The starting design is a 67-residue minibinder that sits with its last strand paired against an SH3 domain-containing protein from Caulobacteraceae. All structures and binding changes described here are computed predictions, not measurements.

Target sequence: MVRRLPVLIAVLLLAACGRGAEKAPDTPSGRPVPRWISIRSEPVSARAGPGFDYEVRFQYQARGLPVQVVEETRDWRKVCDPRGQTAWVHHTRTSGRRTAFNRGAEALPLRASPRDDAEVRALLAPQSIAGLDRCKDGWCRLEVDGQKGWVRQSAVFGGSEEPVCAFRPRRRLNAAPPAAG

Starting design: MKLEISYSDGDDSVSITIEEEPDGRYVIRDEDGNFELTVDSKDKKFKLTVRTKKGKEILLAGTIPSE

Backbone model:
């Protein structure tokens, strides 16, 4: 007895695929603002505005330094750095790779699990950069010199999901509408 | 290149070696293996491993600032 049932399976698969479409952010890059990126090279000119004709205010000298994009044009990123400064950098001088920075005065313990009493696997020195894998439930997993471990999300620059500089963005992505009046 | 530094004060002594690796990294270690510091000036990184009196190893890693 040969019968035809495969059509129902195909319909179910199509219904599942329709759920994956997300609305892209309304930004020049198509990526969210704010977002975390890192400095790709050294030195990188940090400018007063989004163009080569704007004054260079200073240079970033640390490959891998985490910065938060707070505004952008097609080719330029306005970034907030660990010192709370903002400046414009060319997008080719940035990486989507996430990092974290210990701007505190003490060594930061990387723990075996996301708990305050977990064993310390390694320490990240002050003013030092580590790779950032992910953050969840107030903890971030970092990597330094092949060692992986958990730190409090609030203990590093680069881990916050909120804007970290005082600024007024033109429009927040996925934010609630402003209050009426 | 290898540089050795020694100090002795009665029954106490310490000996430290400084070696340059072929790739330009420097390794500083004590004679007894209680610490090792590796400095990578090209990548501006350091790593310090210390063995405590209780035998626990502690790893400290960081970045050497450019400024």
């Amino acid at each position: 007895m040969v019968r035809r049932l495969p059509v129902l399976i195909a319909v179910l698969l199509l219904a599942a695929c329709g759920r994956g479409a997300e609305k892209a952010p309304d930004t020049p890059s198509g990526r969210p603002v704010p977002r975390w990126i890192s400095i790709r090279s050294e030195p990188v000119s940090a400018r007063a505005g989004p163009g080569f004709d704007y004054e260079v205010r200073f240079q970033y000298q640390a490959r891998g330094l985490p910065v938060q994009v707070v505004e952008e044009t097609r080719d330029w990123r306005k970034v907030c750095d660990p010192r709370g400064q903002t400046a414009w950098v060319h997008h080719t001088r940035t990486s989507g790779r996430r990092t974290a920075f210990n701007r505190g005065a003490e060594a930061l313990p990387l723990r075996a699990s996301p708990r305050d009493d977990a064993e310390v696997r390694a320490l990240l020195a002050p003013q030092s950069i580590a790779g950032l894998d992910r953050c969840k439930d107030g903890w971030c997993r970092l990597e330094v010199d092949g060692q992986k471990g958990w730190v409090r999300q609030s203990a590093v620059f680069g881990g916050s999901e909120e804007p970290v500089c005082a600024f007024r963005p033109r429009r927040r992505l996925n934010a609630a509408p402003p209050a009426a009046g | 290149m290898k540089l050795e530094i020694s100090y002795s004060d009665g029954d106490d002594s310490v000996s430290i070696t400084i070696e340059e690796e072929p790739d330009g990294r420097y390794v500083i270690r004590d004679e007894d293996g209680n610490f090792e510091l590796t400095v990578d000036s090209k990548d501006k990184k350091f790593k310090l491993t210390v063995r405590t009196k209780k035998g626990k190893e502690i790893l400290l890693a960081g970045t050497i600032p450019s400024e």

Binder Leu59 and Ala61 form backbone hydrogen bonds with target Leu123, Ala61 also bonds to target Ala125, and binder Thr63 continues the seam at target Ser128 and Ile129. Binder Leu60 covers target Leu123 and, with Phe46, Ala125. Around this core, binder Lys44, Lys47 and Glu67 form salt bridges with target Glu42, Asp145 and Arg83, respectively.

The first mutant changes binder Lys44 to Tyr and Glu67 to Leu, and computes as negative for binding against the starting baseline. Both edits remove a loop salt bridge, and the binder can no longer be placed reliably. The lost charge pairing may be responsible, but the two edits cannot be separated.

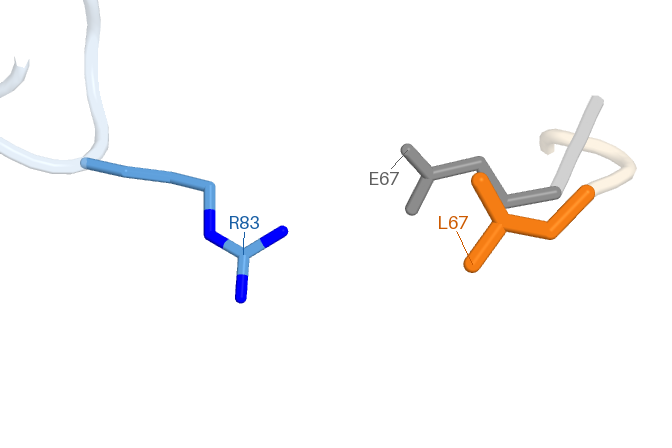
Glu67 to Leu is overlaid on the earlier pose near target Arg83, with the old side chain gray, the new one orange and the target blue. Only one of the repeated predictions is pictured each time, with dashes for its possible hydrogen bonds; a bond that most other predictions lack is treated as absent in the text.

Once Lys44 to Arg, Lys47 to His and Leu59 to Arg are introduced, the predicted interaction weakens. No dependable pose emerges. A mostly neutral histidine would probably pair less well with target Asp145, and arginine puts a charge where Leu59 lay against target Ala122 and Gln147.

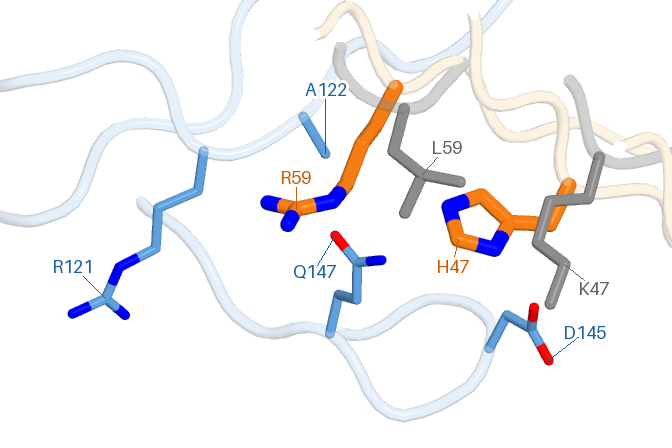
Leu59 to Arg and Lys47 to His are shown with target Arg121, Ala122, Asp145 and Gln147.

Modelled engagement of the target wanes sharply with Ile58 to Leu, Leu60 to Gln and Glu67 to Asp. The mutant's placement is uncertain, but the old contacts suggest that polar glutamine is a poor cover for target Leu123 and Ala125.

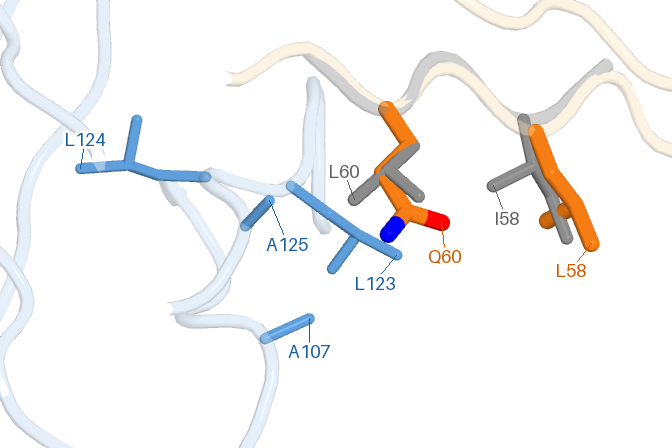
Leu60 to Gln and Ile58 to Leu are overlaid on the earlier pose beside target Ala107, Leu123, Leu124 and Ala125.

The model suggests that Tyr7 to Leu with Gly55 to Ser leaves recognition about the same. In this pose neither position makes a lasting contact with the target, before or after editing. The starting design remains the baseline.

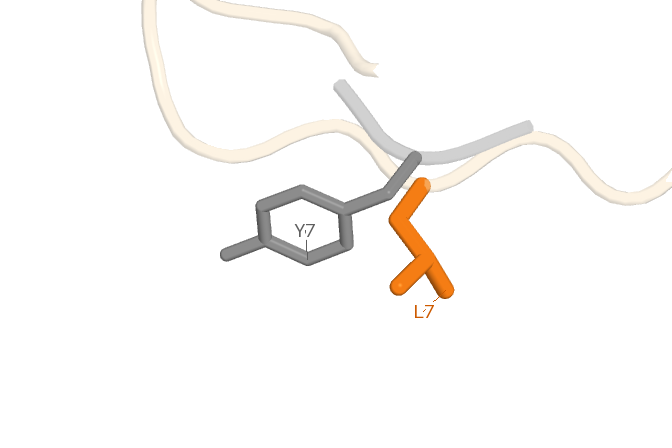
Tyr7 to Leu is shown with no target residue near enough to draw.

Against the baseline, Phe46 to Trp, Ala61 to Leu and Glu67 to Tyr compute as positive for binding. Trp46 stays on target Ala125. Leu61 keeps the backbone bonds and reaches beyond target Val144 to Ala122 and Gln147. Tyr67 trades the salt bridge for contact with target Tyr60, Leu65, Asp81, Pro82 and Arg83, plus a backbone hydrogen bond to Arg83. Burying more surface plausibly helps, though nearby contacts also shift and no edit is isolated. All three are carried forward.

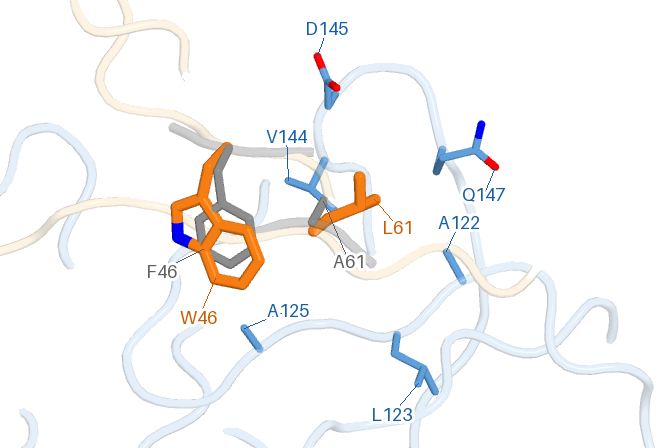
Ala61 to Leu and Phe46 to Trp are shown with target Ala122, Leu123, Ala125, Val144, Asp145 and Gln147.

With Ser8 to Thr and Asp9 to Leu in place, the predicted interaction strengthens. Neither residue holds the target itself, but their strand, the binder's first, now joins the interface. Binder Ile5 meets target Pro126, Ser6 pairs its backbone with target Ala107, and Tyr7 rests on that same alanine. The effect looks indirect, perhaps because threonine and leucine suit a strand better than serine and aspartate. This mutant becomes the baseline.

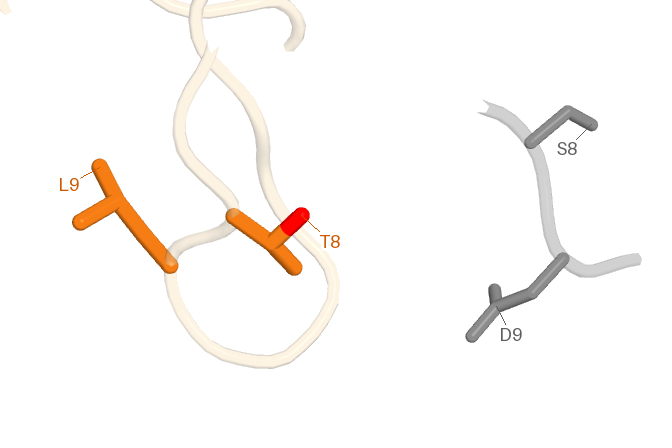
Ser8 to Thr and Asp9 to Leu are shown with the old binder overlaid on the new pose and no target residue within drawing range.

Predicted engagement intensifies with Glu4 to Pro, Val27 to Ile and Ile58 to Tyr. Tyr58 lies on target Val120 and Leu123 as isoleucine did, Pro4 only grazes the target, and Ile27 makes no stable contact. Binder Leu59 loses its contact with target Ala122. The contacts do not explain the gain, but all three edits enter the baseline.

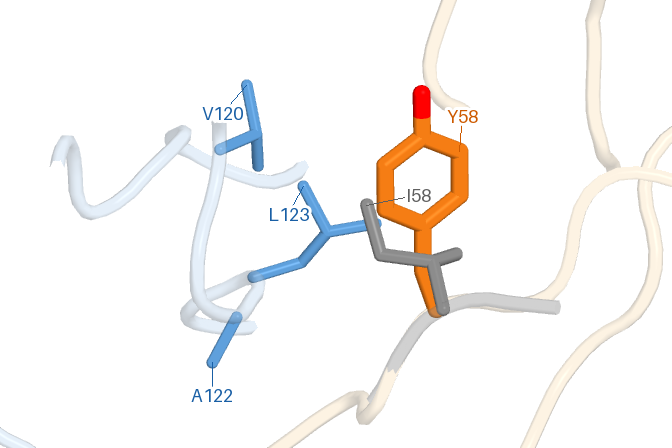
Ile58 to Tyr is shown with target Val120, Ala122 and Leu123.

The model suggests that Thr8 to Lys, Leu60 to Val and Leu61 to Thr greatly hinder recognition. Val60 no longer reaches target Ala125. Thr61 keeps its backbone bonds and touches target Leu124 and Val144, but gives up Ala122 and Gln147. Position 8 had little contact to lose, so the shorter side chains on the pairing strand are the likelier cause.

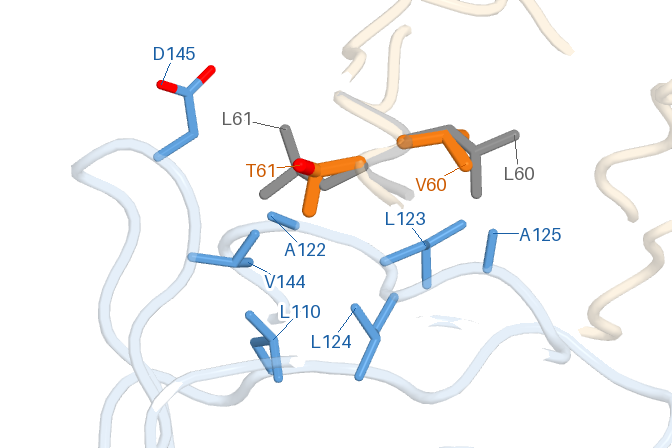
Leu61 to Thr and Leu60 to Val are shown with target residues including Ala122, Leu123, Leu124, Ala125 and Val144.

Lys47 to Leu, Leu59 to Tyr and Gly62 to Asn compute as strongly negative for binding. The complex is too uncertain to read new contacts from. Leucine cannot keep the salt bridge to target Asp145, and asparagine may crowd the spot where glycine skims target Ala125 and Ser128.

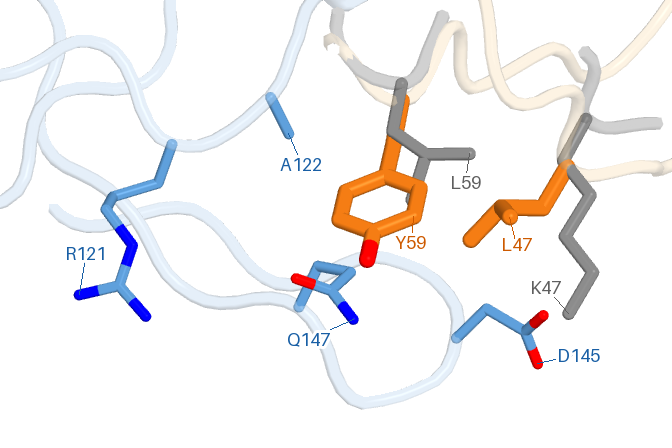
Leu59 to Tyr and Lys47 to Leu are shown with target Arg121, Ala122, Asp145 and Gln147.

Once Trp46 to Phe, Lys47 to Gln and Leu59 to Tyr are made, the predicted interaction weakens greatly. Phe46 still covers target Ala125, but Gln47 only brushes target Asp145, which pairs with binder Lys45 instead. Tyr59 keeps its backbone bond and loses target Gln147. The substitute salt bridge apparently cannot make up for these changes.

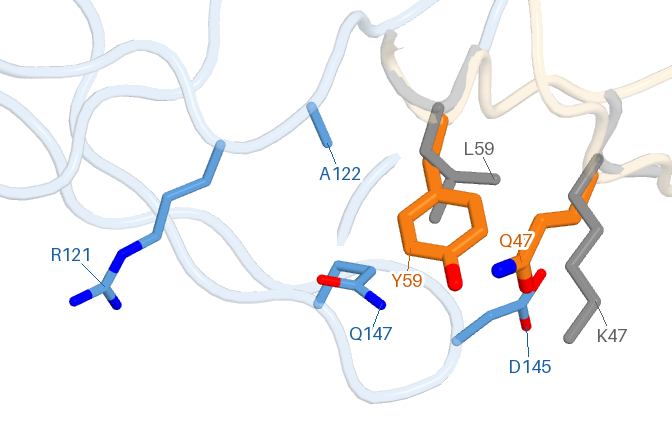
Leu59 to Tyr and Lys47 to Gln are shown with target Arg121, Ala122, Asp145 and Gln147.

Modelled engagement falls steeply with Ile5 to Lys, Tyr58 to Pro and Tyr67 to Arg. Lys5 leaves target Pro126, and the first strand loses its backbone bond to target Ala107. Pro58, a poor strand residue, drops target Val120. Arg67 gives up the tyrosine's broad contact and brings a like charge near target Arg83. Any of the three could be costly.

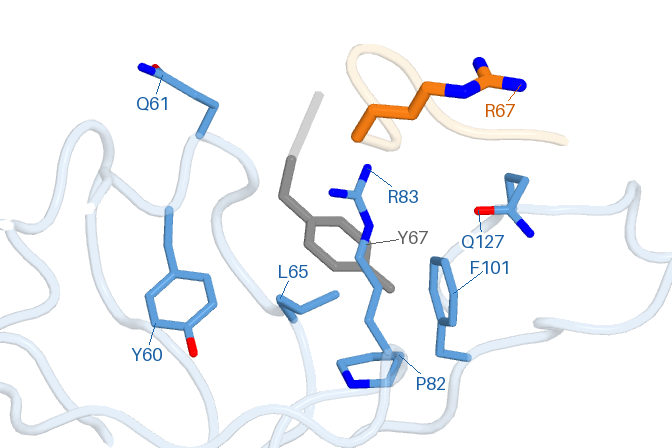
Tyr67 to Arg is shown with target residues including Tyr60, Gln61, Leu65, Pro82, Arg83 and Phe101.

The model suggests that Ile5 to Thr, Leu59 to Ala and Leu61 to Gly severely hinder recognition. It finds no trustworthy placement. Each edit strips nonpolar bulk from a contact position, and glycine may also loosen the strand where it bonds to target Leu123 and Ala125.

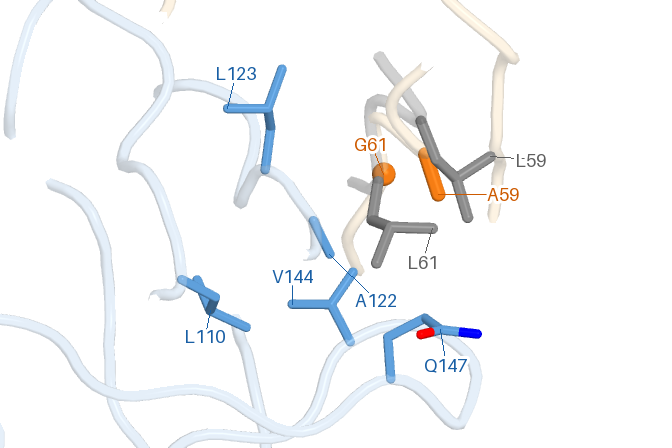
Leu61 to Gly and Leu59 to Ala are shown with target Leu110, Ala122, Leu123, Val144 and Gln147.

Ser66 to Tyr, on its own, computes as strongly negative for binding. This tail residue exchanges a hydrogen bond to the backbone of target Gln61 for contact with target Tyr60, Ala62, Leu65 and Phe101. Meanwhile binder Tyr67 loses target Tyr60 and Leu65, and binder Pro65 leaves target Gln127. The large ring may force an awkward fit on the tail, though with contacts also gained elsewhere the size of the drop is unexplained.

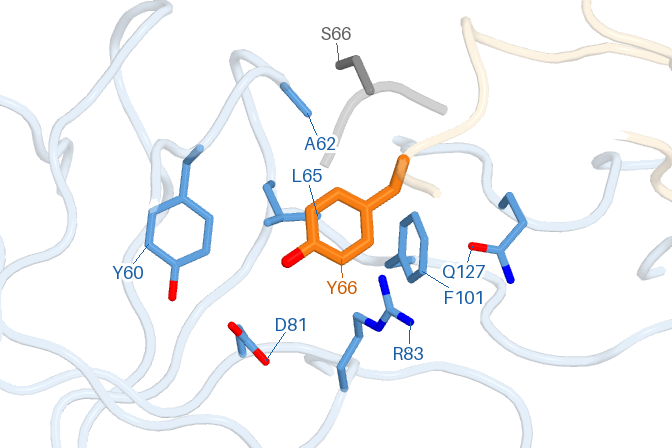
Ser66 to Tyr is shown with target residues including Tyr60, Ala62, Leu65, Phe101 and Gln127.

When Leu60 to His and Tyr67 to Gln are introduced, the predicted interaction becomes far weaker. The binder has no well-defined position. Both edits put more polar groups at largely nonpolar patches, target Leu123 and Ala125 in one case and the surface around target Leu65 in the other, which probably suits neither.

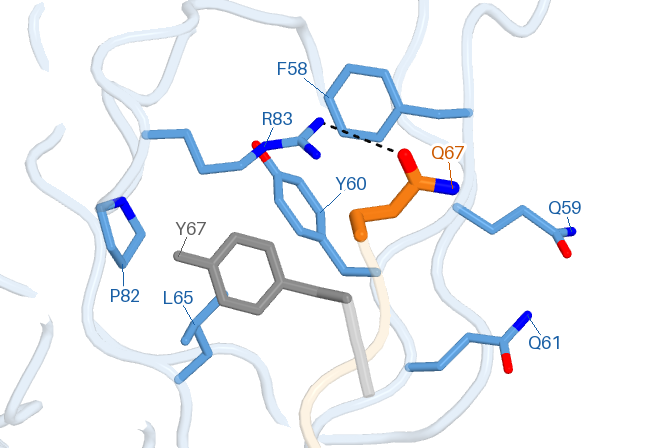
Tyr67 to Gln is shown with target residues including Tyr60, Gln61, Leu65, Pro82 and Arg83.

Expected engagement wanes sharply with Tyr58 to Phe, Leu59 to Tyr and Leu61 to Asn. Phe58 preserves the old contacts, which points suspicion at the other two edits. Tyr59 again loses target Gln147, while Asn61 loses target Ala122, Gln147 and the backbone bond to Ala125.

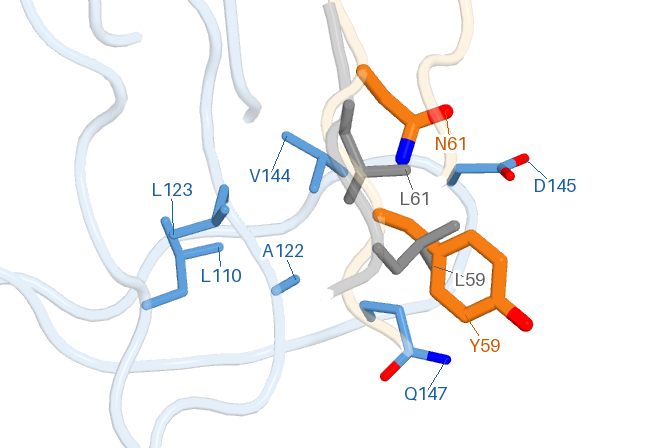
Leu61 to Asn and Leu59 to Tyr are shown with target residues including Ala122, Leu123, Val144 and Gln147.

The model suggests that Ser66 to Pro enhances recognition. Proline gives up target Gln61 and settles against target Leu65 and Phe101, while binder Tyr67 loses target Tyr60, Leu65 and Pro82. Tyrosine at position 66 made a similar trade, so reaching this patch is not enough. Proline may succeed because it is compact, stiffens the tail and leaves binder Pro65 on target Gln127. The edit joins the baseline.

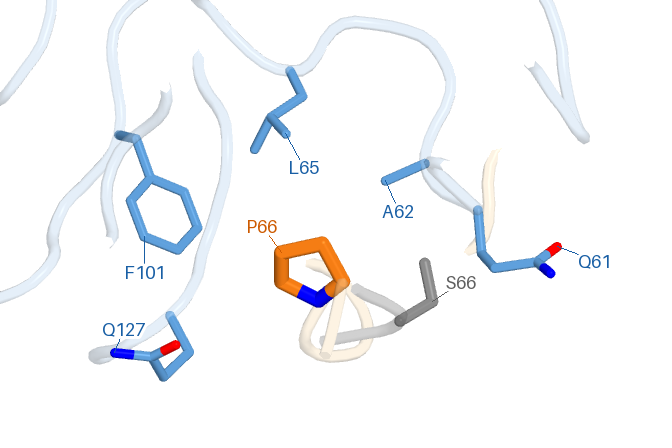
Ser66 to Pro is shown with target Gln61, Ala62, Leu65, Phe101 and Gln127.

Tyr7 to Leu, Lys56 to Glu and Thr63 to Ile compute as strongly negative for binding. Leu7 retains the tyrosine's contacts with target Ala107, Pro109 and Leu123, and position 56 stays out of the interface. Ile63 touches target Ile129 but has no hydroxyl to bond to its backbone, and binder Pro66 slips from target Leu65 and Phe101 to Gln61. Thr63 may therefore anchor the tail, though its edit is not isolated.

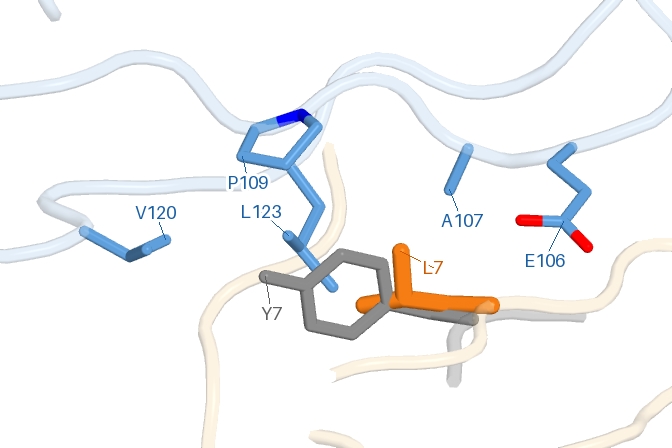
Tyr7 to Leu is shown with target Glu106, Ala107, Pro109, Val120 and Leu123.

The best design overall is the Ser66 to Pro mutant, predicted to bind far better than the start and with a confidently modelled interface. It also carries Glu4 to Pro, Ser8 to Thr, Asp9 to Leu, Val27 to Ile, Phe46 to Trp, Ile58 to Tyr, Ala61 to Leu and Glu67 to Tyr.

Final design: MKLPISYTLGDDSVSITIEEEPDGRYIIRDEDGNFELTVDSKDKKWKLTVRTKKGKEYLLLGTIPPY

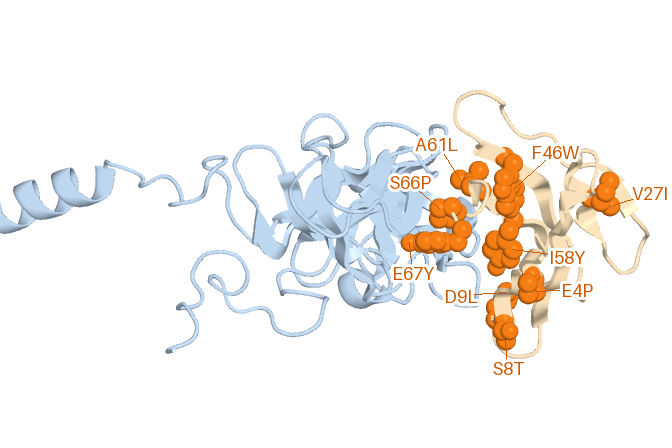
The final complex is shown with the target pale blue, the binder pale orange and the side chains that differ from the start as orange spheres.

The predictions favor a binder strand that pairs with the target from Leu123 to Ile129, with leucines at binder positions 59, 60 and 61 and a hydrogen-bonding threonine at 63. Beside it, they favor Tyr58 over target Val120 and Leu123, Trp46 over target Ala125, and a positive Lys47 facing target Asp145. They also favor a first strand that pairs with target Ala107 and offers hydrophobic side chains at 5 and 7, and a tail with compact Pro66 on target Leu65 and Phe101 and Tyr67 against target Arg83.

The predictions disfavor shorter or polar replacements for the three leucines, tyrosine at 59 or 66, and the loss of Ile5, Lys47 or the Thr63 hydroxyl. Only position 66 is tested alone, so the other preferences are inferred from edits made in combination.